# Side-chain changes in a minibinder against Cohnella CheW

A surface that mixes nonpolar side chains with exposed backbone poses a chemical problem: a binder must cover the greasy parts while leaving suitable partners for polar groups that lose their water. The site studied here, on the chemotaxis protein CheW from Cohnella, was such a surface. All structures and outcomes below were computed by a predictive model, and none was tested experimentally.

Target sequence: MHDEREQYVECGLAGQRYAIRISEIQEIIRMQRITPLPEAPYYVQGITGLRGSILPVVCLRKLFGIPEKTEDKRTRIVVVQHGTASLGIIVDHVSSVLTFEQIQTTEGSLNRQQSSLIAIGKHADGLFGIISMDKVMESLYA

Starting 93-residue binder: RRRRRRRRSLARRLKRAFRRFERLYERRQRRRRRRARRRNRRRAYRISELLFHLLKKMMKKLVKALDDGGDDKTLKALRRLLRILRRIAAILQ

Structure prediction before any mutation:
Amino acid sequence: MHDEREQYVECGLAGQRYAIRISEIQEIIRMQRITPLPEAPYYVQGITGLRGSILPVVCLRKLFGIPEKTEDKRTRIVVVQHGTASLGIIVDHVSSVLTFEQIQTTEGSLNRQQSSLIAIGKHADGLFGIISMDKVMESLYA
Amino acid sequence: RRRRRRRRSLARRLKRAFRRFERLYERRQRRRRRRARRRNRRRAYRISELLFHLLKKMMKKLVKALDDGGDDKTLKALRRLLRILRRIAAILQ
């Protein structure tokens, strides 16, 4: 029997639980050197290299208006890709792969501060904010 | 007067560096599009499209700030961007 529901990767930020569609994720890596970009948007940490590619890195805490913390051994860069656009996203930790019994879209998807949180995923263990990487990428183009 | 001339020279160097980067980036994009049509490519390429757009916006923003009488912070940022563009151009070459 195959579970045909979409799979998500659980990410944590400041004790809150989020999820990103696994099909959007290229890989998850440990923190590495990030070169700051002058005059980039506040939430853009900089650029980094990955296997011969160069991509921007966004701090998700900054994007969501959450106070920064010092990185630790659990901190990860989630590398997402959509066509020729790729992006690294700094999260506090990455936990599990899961599916949701119910996904409910949220009002306020047009809110600038929270436009990337498009839905709530309902799971036996609780609620997860579902992050649209398309919306995160759109903010970089704006 | 001498500082104003230096600032204009630095802006010209930044614009030149970005045009070189842009030409190399566009050349790479044409090659990738041809390869993608022959093979279904979903990952692995040298410069993210998001990064190209960010660098272009940053270049425009810094040049405007300099034209508006940029300060030392603007000059430092412009020099950093110039180094980044030159390094990326070398990788693309």
């Amino acid at each position: 029997m195959h579970d045909e529901r979409e799979q998500y990767v659980e990410c944590g930020l400041a004790g809150q639980r989020y999820a990103i569609r696994i099909s959007e994720i290229q890989e998850i890596i440990r923190m590495q050197r990030i070169t700051p970009l002058p005059e980039a948007p506040y939430y853009v940490q900089g650029i980094t290299g990955l296997r011969g590619s160069i991509l921007p890195v966004v701090c998700l805490r900054k994007l969501f208006g959450i106070p920064e913390k010092t990185e630790d051994k659990r901190t990860r860069i989630v590398v997402v890709q959509h066509g020729t656009a790729s992006l690294g996203i700094i999260v506090d930790h990455v936990s599990s792969v899961l599916t949701f019994e119910q996904i409910q879209t949220t009002e306020g998807s047009l809110n600038r501060q929270q436009s990337s949180l498009i839905a709530i995923g309902k799971h036996a263990d609780g609620l997860f904010g579902i992050i649209s990487m398309d919306k995160v990428m759109e903010s970089l183009y704006a | 007067r001498r500082r104003r001339r230096r600032r204009r020279s630095l802006a010209r160097r930044l614009k030149r560096a970005f045009r070189r980067f842009e030409r190399l980036y566009e050349r790479r994009q044409r090659r990738r599009r041809r390869r993608a049509r022959r093979r279904n490519r979903r990952r692995a390429y040298r410069i993210s499209e998001l990064l190209f757009h960010l660098l272009k916006k940053m270049m425009k923003k810094l040049v405007k700030a300099l034209d508006d009488g940029g300060d030392d912070k603007t000059l430092k940022a412009l020099r950093r961007l110039l180094r980044i563009l030159r390094r990326i151009a070398a990788i693309l070459q």

The binder met CheW mainly through helices 2 and 3 and the loop preceding helix 2. Each mutant was compared with the template, meaning the best design at that point. Mutations always refer to the binder.

## The loop and the helices that follow it

E49P, at the start of helix 2, was predicted to be advantageous and was carried into the template. Glu49 had hydrogen-bonded to target Thr84, partly through the backbone. Proline gave up those bonds but still lay against target Thr84 and Ala85, while binder Ile84 reached target Thr35. Proline often suits a helix's first turn, which may have helped.

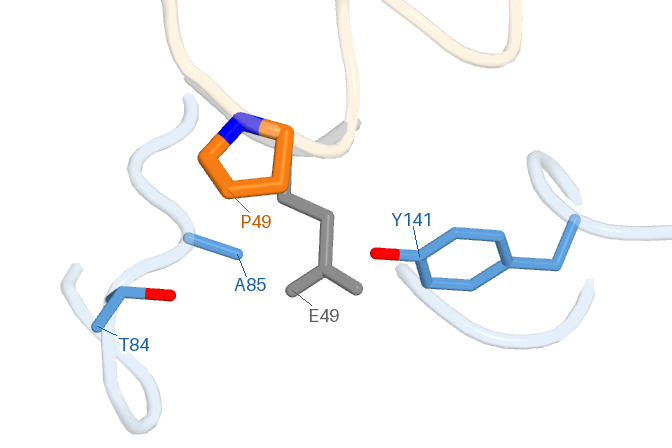
E49P beside target Thr84, Ala85 and Tyr141, with the old side chain gray, the new one orange and target residues blue. The close-ups each come from a single predicted structure, whose polar contacts are dashed; a bond that most other predictions lack is treated as absent in the text.

I84V, in helix 3, scored below the template and was discarded. Isoleucine had spanned target Thr35 and Leu37, whereas valine reached only Leu37. The missing carbon probably left this patch less well covered.

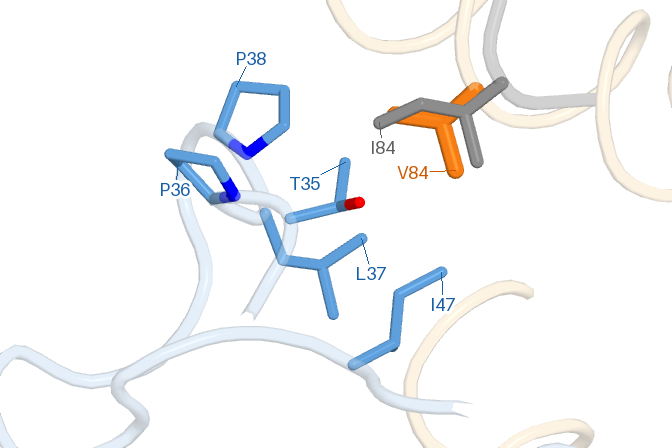
I84V with target Thr35, Pro36, Leu37, Pro38 and Ile47.

R46I, in the loop, made no appreciable difference and was not kept. Arg46 had formed backbone hydrogen bonds with target Gly52 and Ile54 and touched Ser53. Isoleucine retained only the Ile54 bond, and binder Ser48 lost its own bond to that residue, at no evident net cost.

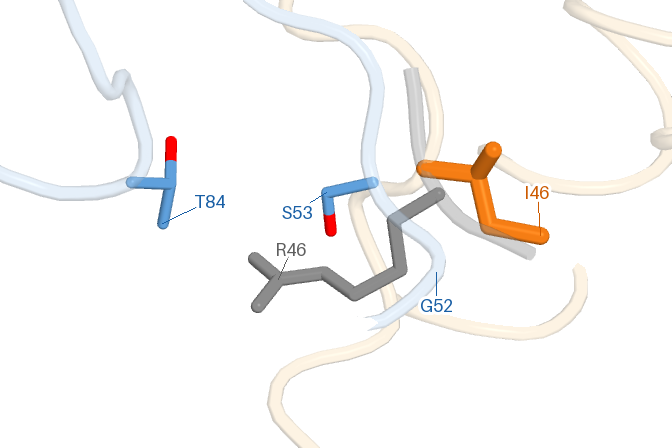
R46I near target Gly52, Ser53 and Thr84.

With K61A, in helix 2, the modelled interface deteriorated, so lysine stayed. Lys61 had hydrogen-bonded to the backbone of target Glu39, while alanine made no stable contact, and some loop contacts also disappeared. A long, positive side chain plausibly suited this acidic stretch of CheW.

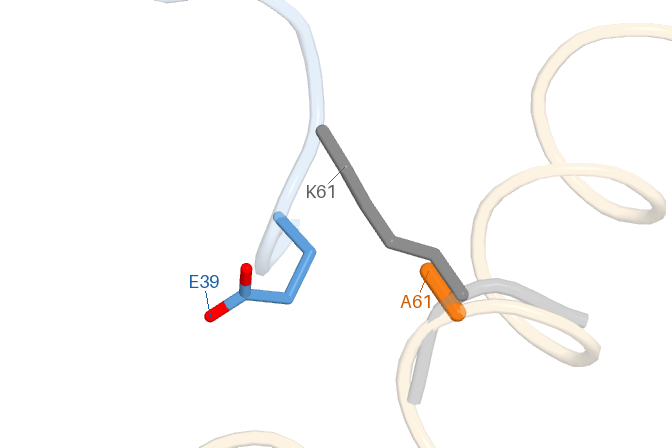
K61A opposite target Glu39.

I47V, in the loop, was predicted to bind better and joined the template. Both side chains rested on target Ile54. Nearby, binder Leu51 gained contact with target Leu55, and binder Ile91 replaced Tyr45 against target Ile54. The smaller residue may have let its neighbors settle differently.

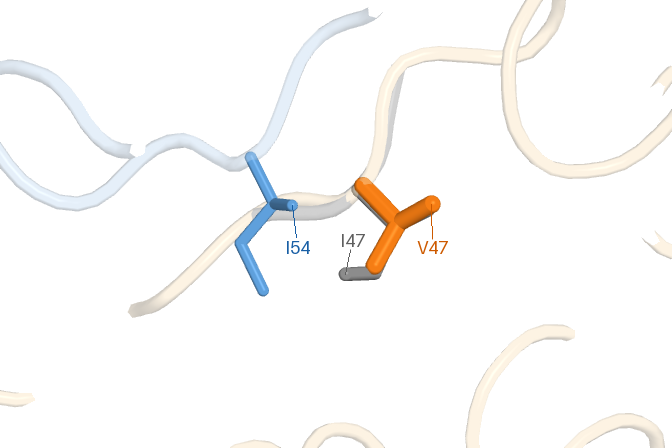
I47V against target Ile54.

## The helical face and its margins

I88K, in helix 3, scored far below the template and was rejected. Ile88 had leaned on target Ile54. Lysine touched both this residue and target Ile47, and the loop's hydrogen bonds rearranged. Placing a charge against nonpolar side chains probably cost much more than the added contact returned.

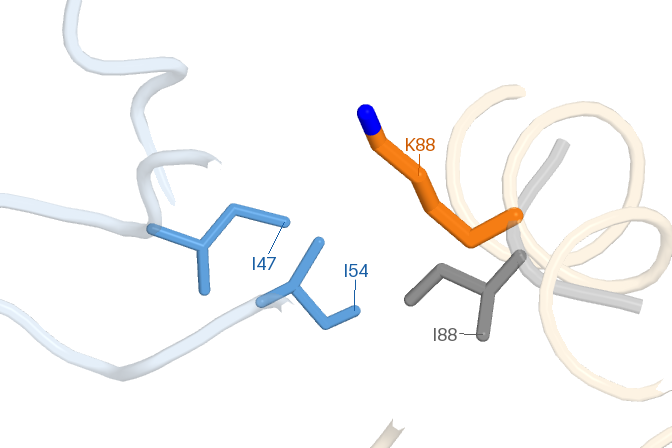
I88K with target Ile47 and Ile54.

L62Y, in helix 2, was predicted to be tolerated but was not adopted. Leucine had simply touched target Glu39, whereas tyrosine also hydrogen-bonded to its side chain and backbone. Such bonds compete with water and may have been worth little, and contacts of binder Leu50, Leu51 and Leu54 shifted as well.

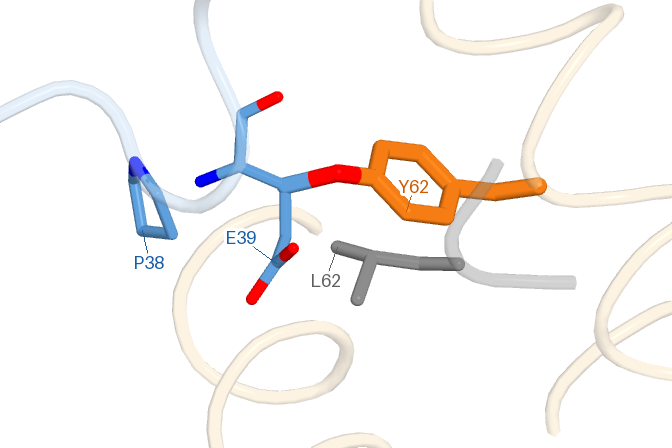
L62Y beside target Pro38 and Glu39.

P49R scored level with the template, which kept its proline. Arginine restored backbone bonding to target Thr84 and added hydrogen bonds to Thr84 and Tyr141, while binder His53 lost its bond to Tyr141. A ring was therefore not essential here, and the added polar contacts brought no net gain.

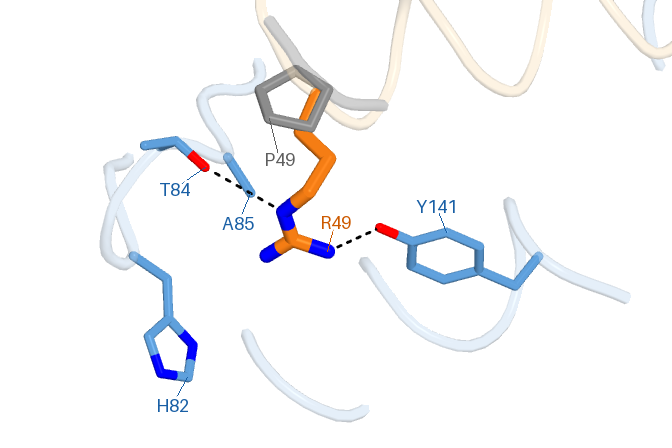
P49R among target His82, Thr84, Ala85 and Tyr141.

I88L left the modelled interface essentially unchanged and was set aside. Leucine covered target Ile54 as isoleucine had. Taken with the lysine mutant, this suggested that nonpolar character mattered more than branching at this position.

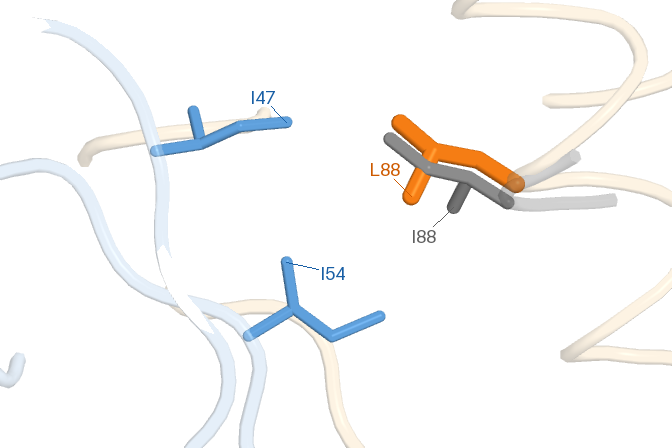
I88L next to target Ile47 and Ile54.

L50I, early in helix 2, was also predicted to be neutral, and leucine was retained. Leu50 had nestled among target Pro56, Leu87, Met137, Leu140 and Tyr141. Isoleucine exchanged Leu87 for Ala85 and held the rest, so this hydrophobic pocket appeared to accept either shape.

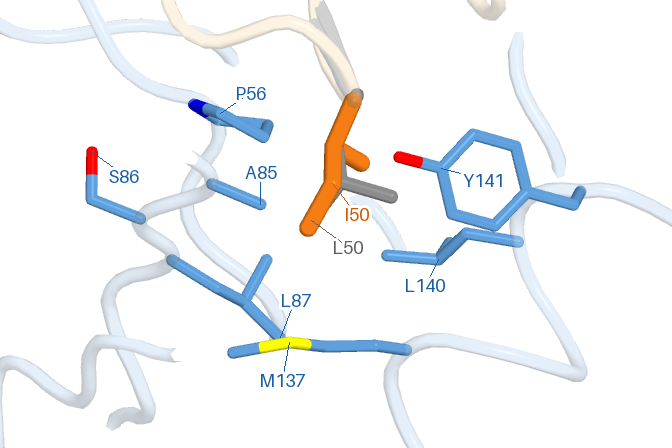
L50I amid target Pro56, Ala85, Ser86, Leu87, Met137, Leu140 and Tyr141.

## The strand edge and neighboring helix positions

R46S scored about the same as the template and was not carried forward. Serine preserved the backbone bonds to target Gly52 and Ile54 and added a hydrogen bond to Ser53. Because the pairing ran through the main chain, arginine's length and charge were apparently dispensable.

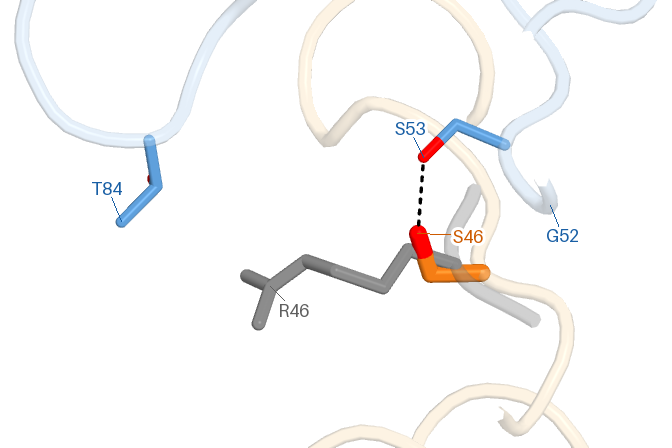
R46S alongside target Gly52, Ser53 and Thr84.

R87K, in helix 3, was predicted to be tolerated, without displacing the template. Arginine had only grazed target Thr35, and lysine made no lasting contact. Little effect would be expected from exchanging one positive residue for another at the periphery.

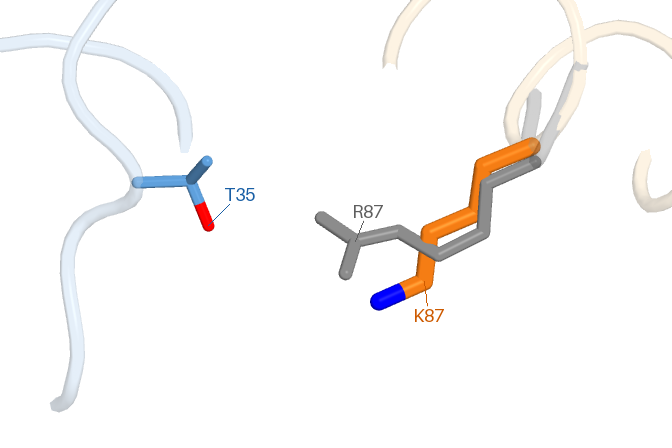
R87K near target Thr35.

L54Y, in helix 2, was predicted to bind much worse and was dropped. Binder Leu54 had sat against target Pro56 and Leu140. Tyrosine instead met target Pro41 and Val44 and hydrogen-bonded to the Leu140 backbone, and the loop contacts shifted. The ring was probably too large for the space that leucine filled.

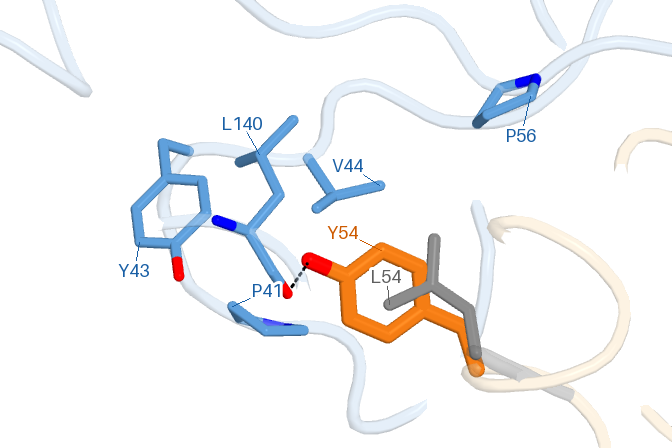
L54Y with target Pro41, Tyr43, Val44, Pro56 and Leu140.

## The loop and helix 2

R46I, now made on the template carrying Val47, scored above it and was adopted. As before, the backbone bond to target Ile54 survived, while that to Gly52 and the one from binder Ser48 were lost. This time binder Tyr45 left target Gly52, hydrogen-bonded through its backbone to Ser53 and lay against Thr84.

A similar Tyr45 arrangement had appeared in I88K and L54Y, so it did not guarantee a gain. The two R46I templates differed only at position 47, suggesting that the effect of isoleucine depended on its neighbor.

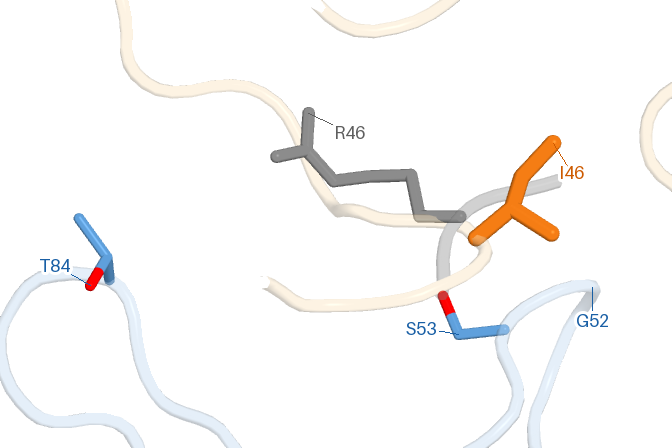
R46I on the Val47 template, near target Gly52, Ser53 and Thr84.

P49Q was predicted to be damaging, and proline remained. Glutamine hydrogen-bonded to target Thr84 and touched Ala85, much as the original glutamate had, but binder Tyr45 lost its contacts with target Ser53 and Thr84. Since arginine had formed similar bonds without penalty on an earlier template, the local contacts did not fully explain the preferences here.

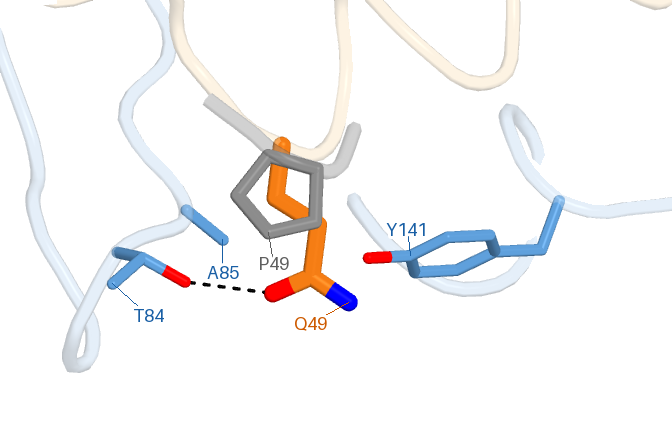
P49Q beside target Thr84, Ala85 and Tyr141.

K57R, in helix 2, scored on a par with the template and was not retained. Lysine had hydrogen-bonded to the backbone of target Ala142, and arginine reached that of Leu140 as well. Either long, positive side chain seemed adequate at the end of the target's helix.

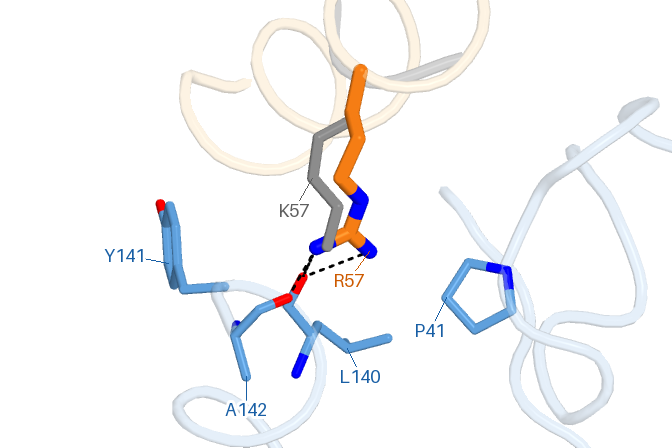
K57R with target Pro41, Leu140, Tyr141 and Ala142.

With M58I, the modelled interface neither improved nor deteriorated, so methionine stayed. Met58 had covered target Leu37, Pro38 and Ala40, and isoleucine traded Pro38 for Glu39. Binder Ser48 regained contacts with the target's strands while Lys61 lost its bond to Glu39, changes that may have offset each other.

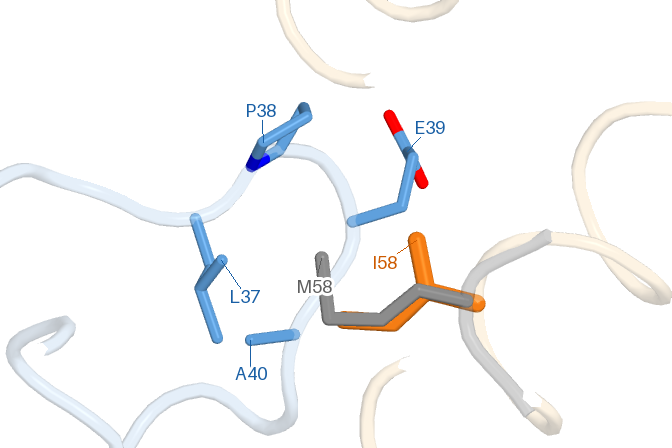
M58I against target Leu37, Pro38, Glu39 and Ala40.

## The patch around target Leu37 and Ile54

I84R was predicted to be severely damaging and was rejected. Arginine kept contact with target Leu37 and hydrogen-bonded to the Pro36 backbone, but lost Thr35, and binder Leu54 came away from target Pro56. Valine had also lost Thr35, so the larger penalty here probably reflected a bulky, charged group in a mostly nonpolar spot.

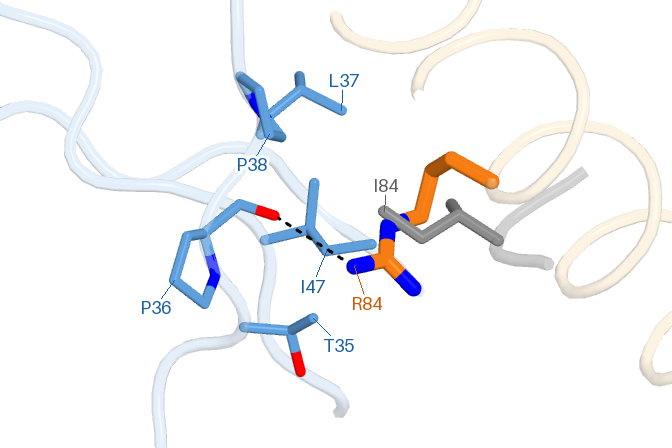
I84R with target Thr35, Pro36, Leu37, Pro38 and Ile47.

L51F, in helix 2, scored far below the template and was not kept. Phenylalanine maintained leucine's contacts with target Ile54 and Pro56 and added target Ile47. No lost contact accounted for the result, although the rigid ring may have crowded a space already filled.

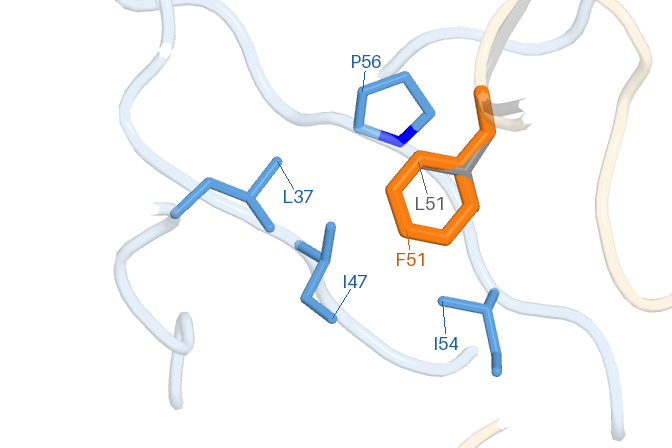
L51F among target Leu37, Ile47, Ile54 and Pro56.

## Requirements of the site

The best design was R46I+I47V+E49P. It scored far above the starting binder, and its interface was predicted with confidence.

Final sequence: RRRRRRRRSLARRLKRAFRRFERLYERRQRRRRRRARRRNRRRAYIVSPLLFHLLKKMMKKLVKALDDGGDDKTLKALRRLLRILRRIAAILQ

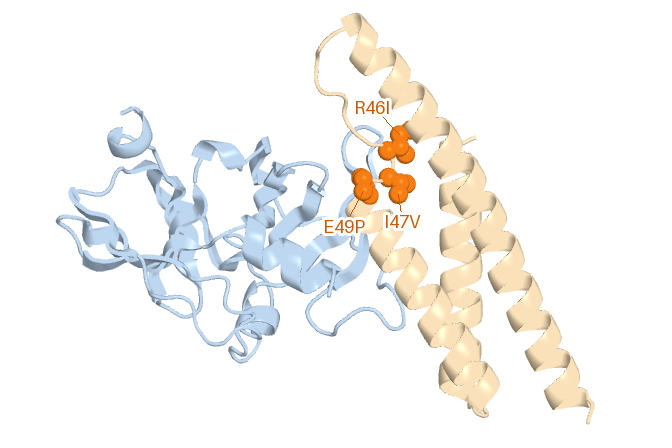
The final complex, with CheW pale blue, the binder pale orange and side chains differing from the start shown as orange spheres.

The predictions favored a core of medium-sized aliphatic side chains. Binder Leu51, Leu54 and Ile88 covered target Ile54 and Pro56, Leu50 met target Leu140 and Tyr141, and Met58 and Ile84 lay over target Leu37. Leucine and isoleucine were interchangeable at binder positions 50 and 88, and isoleucine could replace Met58.

In and beside the binder's loop, the models favored Val47 together with Ile46, whose backbone paired with target Ile54, and proline at 49, where arginine was also tolerated. At the rim, they favored keeping binder Lys61 beside target Glu39 and accepted lysine or arginine at 57.

The changes to avoid, according to the predictions, were aromatic rings at binder positions 51 and 54, positive charges at 84 and 88, glutamate or glutamine at 49, and shortening Ile84 or Lys61. Additional hydrogen bonds alone brought no reliable predicted benefit.